Student: The target is 4-diphosphocytidyl-2-C-methyl-D-erythritol kinase from Planctomycetota: MRFRQHGPSLVVQAPAKLNLFLEVLGKRPDGYHELETVMVSIGLHDTLRFEPDASGGISLSCQPAGEPAAGRGEPTPSLSTGSDNLICRAAAALKESTGCSQGARIALTKRIPMEAGLGGGSSDAAATLVALNRLWSLDLPSTELHQIAAGLGSDLNFFIDSPALAVCRGRGEQIEPVPLGRPLHLVVVRPREGLSTAAVFREWQSQASPRSSAQLLEMLKRGDLGQAGTALHNALQTPAEELSEQVRNTLRAIGSMESVGAAMSGSGTACFAICRNGASAHRIGARLRAQGLGRVFVVSTGL

The starting binder is: NEEQLIQNLKDLAADFKFLQKRYIKAVKEMLNGEVDSEVLIIELEELLEEMKQIQRFIAQSIKRIEELRRKR

Tutor: All structures and outcomes here are computed predictions, untested by experiment.

Student: In the binder's second helix, S61 makes no steady target contact. Which is predicted to bind more tightly, S61T or the starting design?

Tutor: The S61T variant, which becomes the reference for comparison. T61 makes no steady contact either, so the cause is unclear, though binder I54 now rests against target L303.

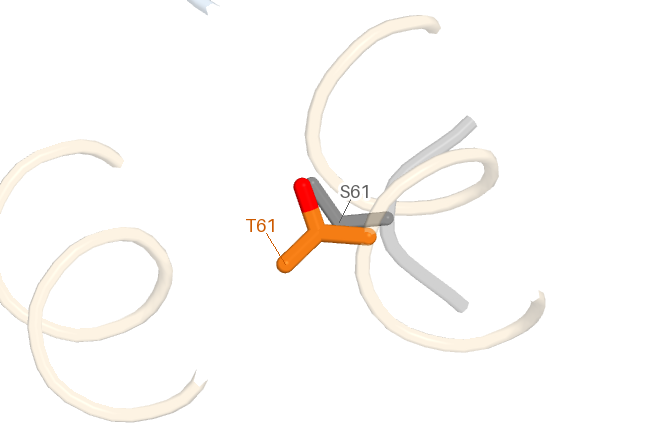
S61T has no target residue near enough to draw; close-ups show old side chains in gray, new ones in orange and target residues in blue. Only one of the repeated predictions is pictured each time, with dashes for its possible hydrogen bonds; the description keeps to bonds found in a majority of the models.

Student: Next is L12M/Q53N/F57H. Binder L12, in the first helix, touches target P183; in the second, Q53 touches target L303 and F57 covers target G181, R182 and P183. True or false: predicted binding weakens.

Tutor: True, greatly. M12 and N53 keep their partners, but H57 loses G181, and binder I54 leaves L303. A smaller, more polar ring may cover that target loop poorly, though the mutations can't be separated.

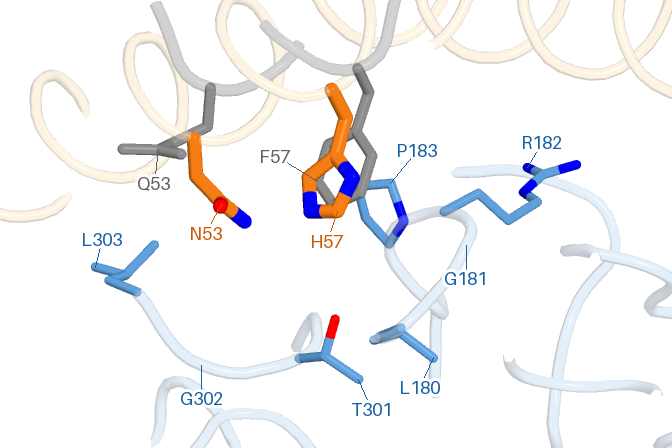
F57H and Q53N beside target L180–P183 and T301–L303.

Student: Consider Q4G/N8S/F57L. In the first helix, Q4 touches target D224, while N8 hydrogen-bonds to target R182 and the G223 backbone. F57 covers that same loop. Does predicted binding rise, fall or hold?

Tutor: It falls sharply, and the binder can't be placed reliably. Serine may be too short for N8's bonds, glycine tends to destabilize helices, and leucine lacks the flat ring. Any could contribute.

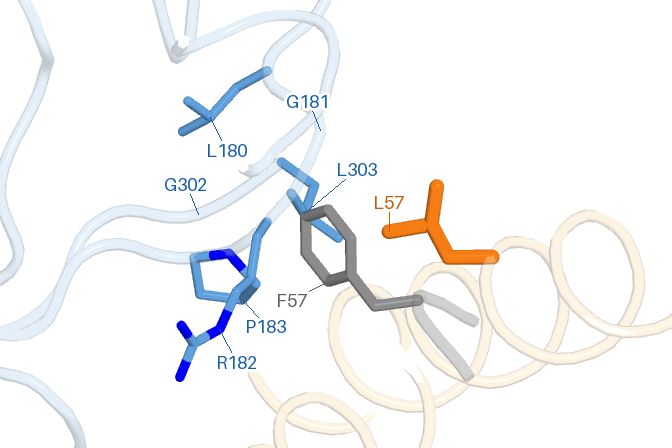
F57L beside target L180–P183, G302 and L303.

Student: F18, in the first helix, lies against target G278, A279 and H282. Which should bind more tightly, F18Y or the reference?

Tutor: The reference, by a wide predicted margin. Y18 touches and hydrogen-bonds to H282 but loses G278 and A279. The added hydroxyl probably displaces the ring from a snug seat on the target helix, which the new bond doesn't repay.

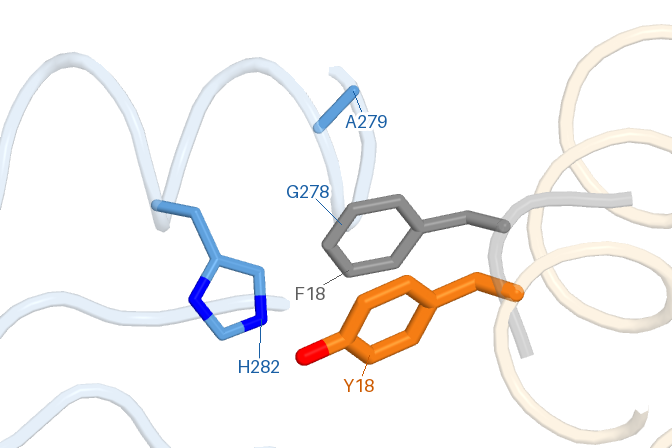
F18Y beside target G278, A279 and H282.

Student: Binder Q53 touches target L303. True or false: Q53V is predicted to bind less tightly.

Tutor: False; predicted binding is roughly equal, so Q53 stays. V53 touches both G302 and L303, while binder I54 loses L303. A small nonpolar side chain apparently serves as well as glutamine here.

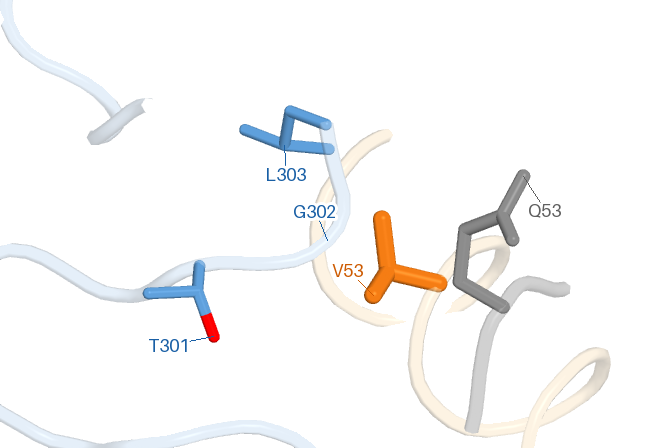
Q53V beside target T301, G302 and L303.

Student: Consider D11E/L12I/Q53S. In the first helix, D11 forms a salt bridge with target R182 and L12 touches target P183; Q53 touches target L303. Is modelled binding raised, lowered or preserved?

Tutor: Lowered substantially. E11 shifts its bridge to target R276, I12 loses P183, and S53 touches P183 instead of L303. Binder N8 loses its hydrogen bonds, and binder D15 loses its bond to the target's G278 backbone. The first helix seems to slip, perhaps because isoleucine branches close to the backbone, but no mutation is isolated.

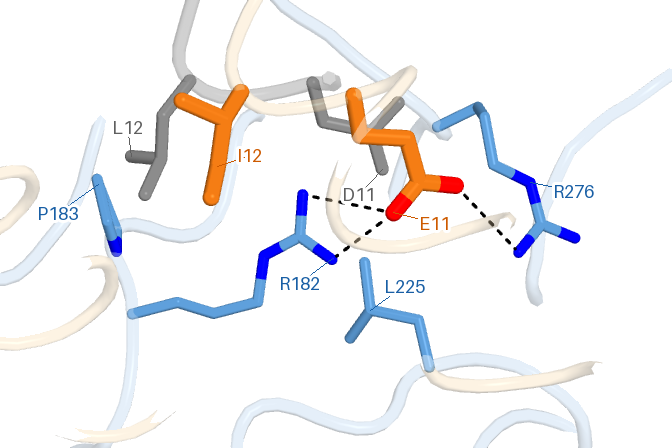
D11E and L12I near target R182, P183, L225 and R276.

Student: Q4I/N8D/L12F changes the residues meeting target D224, R182 with G223, and P183, respectively. Is the variant or the reference predicted to bind more tightly?

Tutor: The reference, by far; the variant finds no convincing placement. Aspartate might suit an arginine, but it can't donate a hydrogen bond to a backbone carbonyl as asparagine can. Crowding by F12 or a greasy I4 beside D224 could also matter.

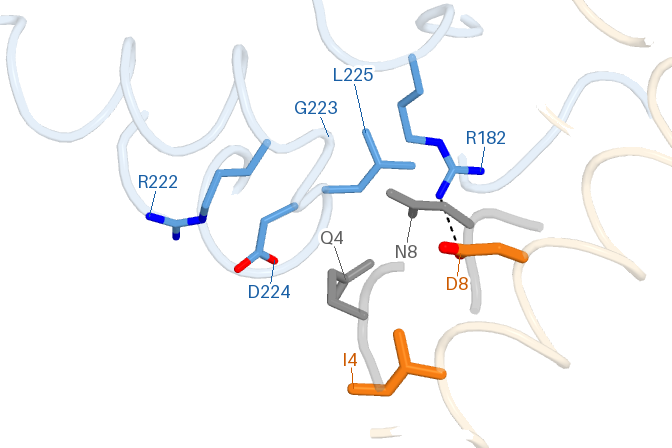
N8D and Q4I near target R182 and R222–L225.

Student: I42, in the second helix, has no lasting target contact. True or false: I42E weakens predicted binding.

Tutor: False; the predictions are about level, and the reference stands. E42 also stays clear of the target, which probably explains why a charge is tolerated.

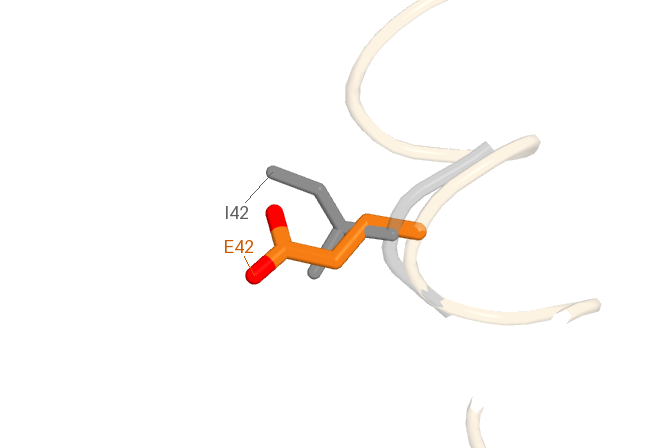
I42E, with no target residue near enough to draw.

Student: Consider L5V/L12N/F57Y. L5, in the first helix, only grazes target R222; L12 touches target P183, and F57 covers target G181 through P183. What happens to predicted binding?

Tutor: It drops steeply, leaving no trustworthy bound arrangement. Polar asparagine may be a poor partner for proline's nonpolar ring, but this variant can't assign blame.

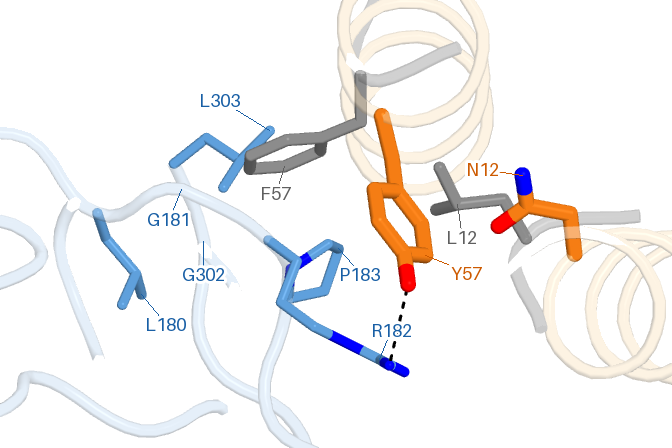
F57Y and L12N near target L180–P183, G302 and L303.

Student: Now I42E/I54T/F57Y, all in the second helix. I42 has no steady partner, I54 touches target L303, and F57 covers target G181 through P183. Which is expected to bind more tightly, variant or reference?

Tutor: The variant is predicted to, and it becomes the reference, carrying these mutations alongside S61T. Y57 keeps the loop contacts, while E42 and T54 make no steady ones. Binder R22 now touches target H282, and binder Q53 hydrogen-bonds to the target's T301 backbone, suggesting a subtle reseating. I42E alone changed little, but the credit can't be divided. Tyrosine evidently fits, which points to L5V or L12N in the previous variant.

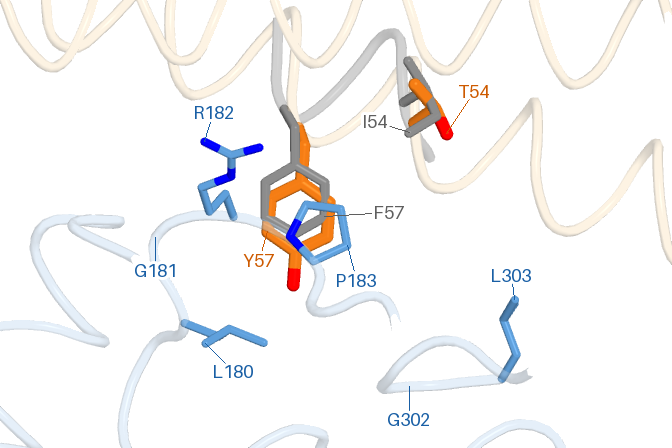
F57Y and I54T near target L180–P183, G302 and L303.

Student: Next, N8Y/F18W/E50R. N8 bonds to target R182 and G223, F18 lies on target G278, A279 and H282, and E50, in the second helix, touches target L303. True or false: predicted binding weakens.

Tutor: True, severely, and no dependable complex emerges. Larger rings may overfill the sites at 8 and 18, while R50 reverses a charge facing an arginine-rich target. Their separate effects are unknown.

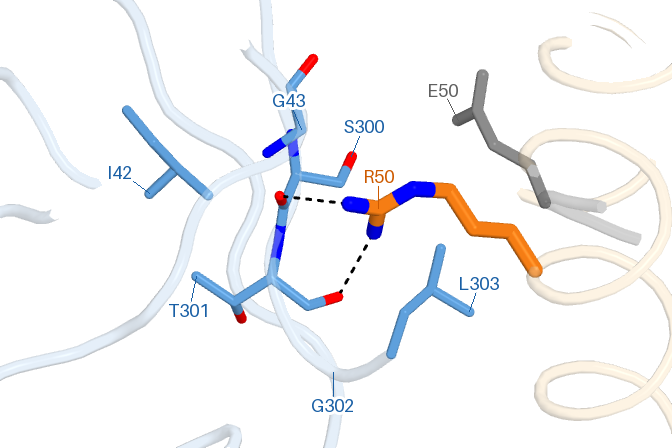
E50R near target I42, G43 and S300–L303.

Student: Consider D36P, in the loop between the binder's helices, where D36 has no steady target contact. Does it raise, lower or preserve predicted binding?

Tutor: It preserves it, and the reference is unchanged. P36 also stays off the target, and the loop presumably accommodates proline's rigidity.

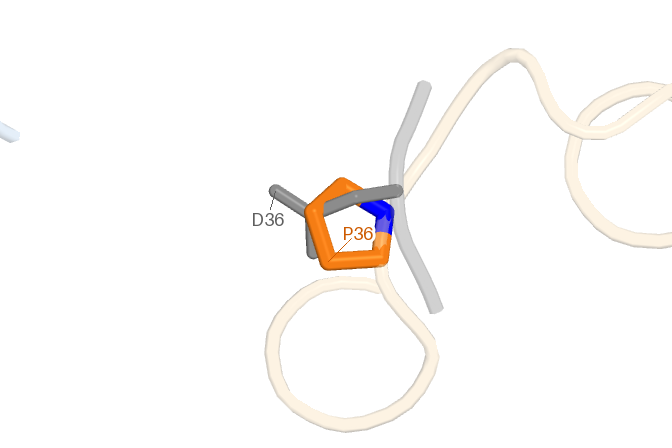
D36P, with no target residue near enough to draw.

Student: In N8G/D11S/E50D, the original residues bond to target R182 and G223, form a salt bridge with R182, and touch target L303, respectively. Which looks tighter in the predictions, variant or reference?

Tutor: The reference, by a long way; the variant's position is uncertain. Removing the N8 and D11 side-chain interactions together plausibly releases R182, though the shorter D50 may contribute.

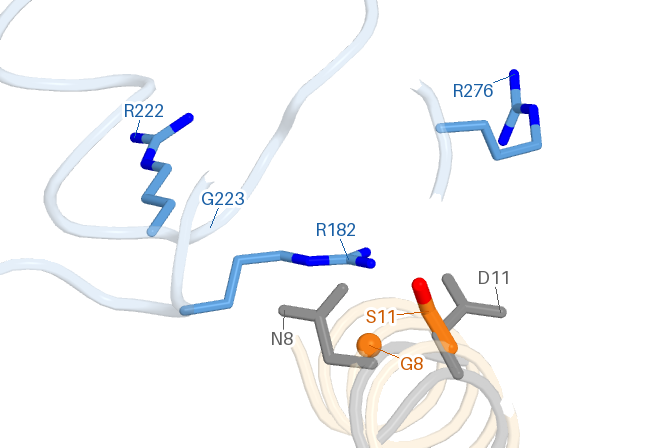
D11S and N8G, overlaid on the reference pose, near target R182, R222, G223 and R276.

Student: Binder D11 rests on target R182 and pairs with its charge. True or false: D11E alone lowers predicted binding.

Tutor: False; it comes out about equal, so D11 stays. E11 loses the salt bridge but touches target R182 and R276 and hydrogen-bonds to target N277, which may compensate. The earlier D11E/L12I/Q53S loss therefore probably involved the other mutations.

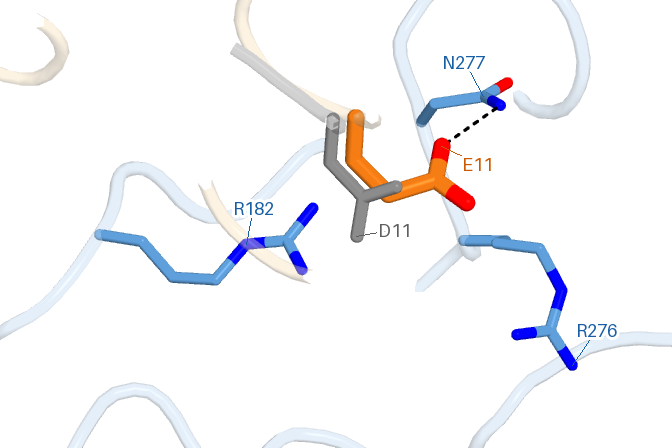
D11E beside target R182, R276 and N277.

Student: Consider D15H/F18M/R64D. D15, in the first helix, hydrogen-bonds to target H185 and the G278 backbone. F18 lies on target G278, A279 and H282, and R64, in the second helix, bonds to the target's K221 backbone. Does predicted binding rise, fall or hold?

Tutor: It falls markedly. H15 touches H185 without either hydrogen bond, M18 keeps only H282, and D64 has no steady contact. Each loses something, so the damage may be shared.

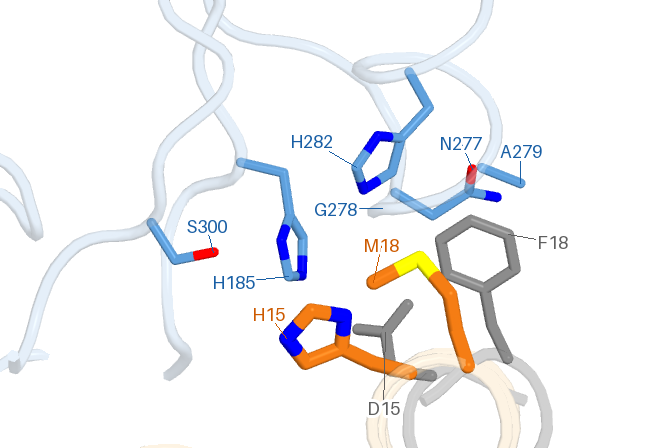
D15H and F18M near target H185, N277–A279, H282 and S300.

Student: Which design is best overall?

Tutor: I42E/I54T/F57Y/S61T, confidently modelled and predicted to bind far better than the start: NEEQLIQNLKDLAADFKFLQKRYIKAVKEMLNGEVDSEVLIEELEELLEEMKQTQRYIAQTIKRIEELRRKR

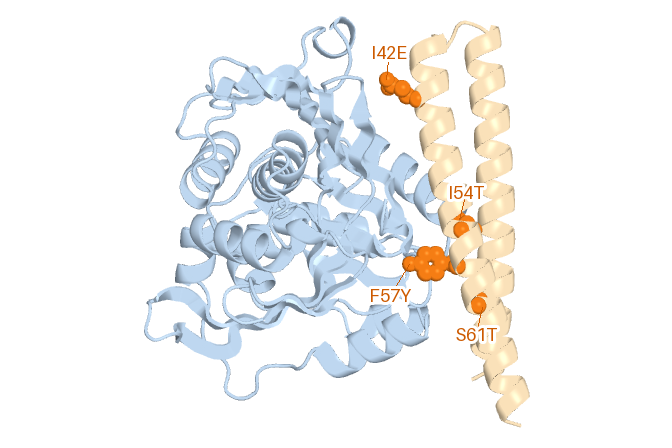
The final complex, with the target pale blue, the binder pale orange and side chains differing from the start as orange spheres.

Student: What does this target want from a binder?

Tutor: Along the first helix, the predictions favor N8's amide for target R182 and G223, an acidic residue at 11 near target R182, nonpolar L12 on target P183, and D15 bonding to target H185 and G278. They favor F18 against target G278, A279 and H282, where even an added hydroxyl is costly.

On the second helix, they favor tyrosine or phenylalanine at 57 over target G181 through P183, with E50 and glutamine or valine at 53 against target L303. Threonine is favored at 61, for unclear reasons, and R64 adds a backbone bond to target K221. Binder positions 36 and 42 appear tolerant.

Avoid replacing F18, and be wary of changing N8 or L12. Every variant altering them is predicted to bind much worse, although only F18Y shows this in isolation.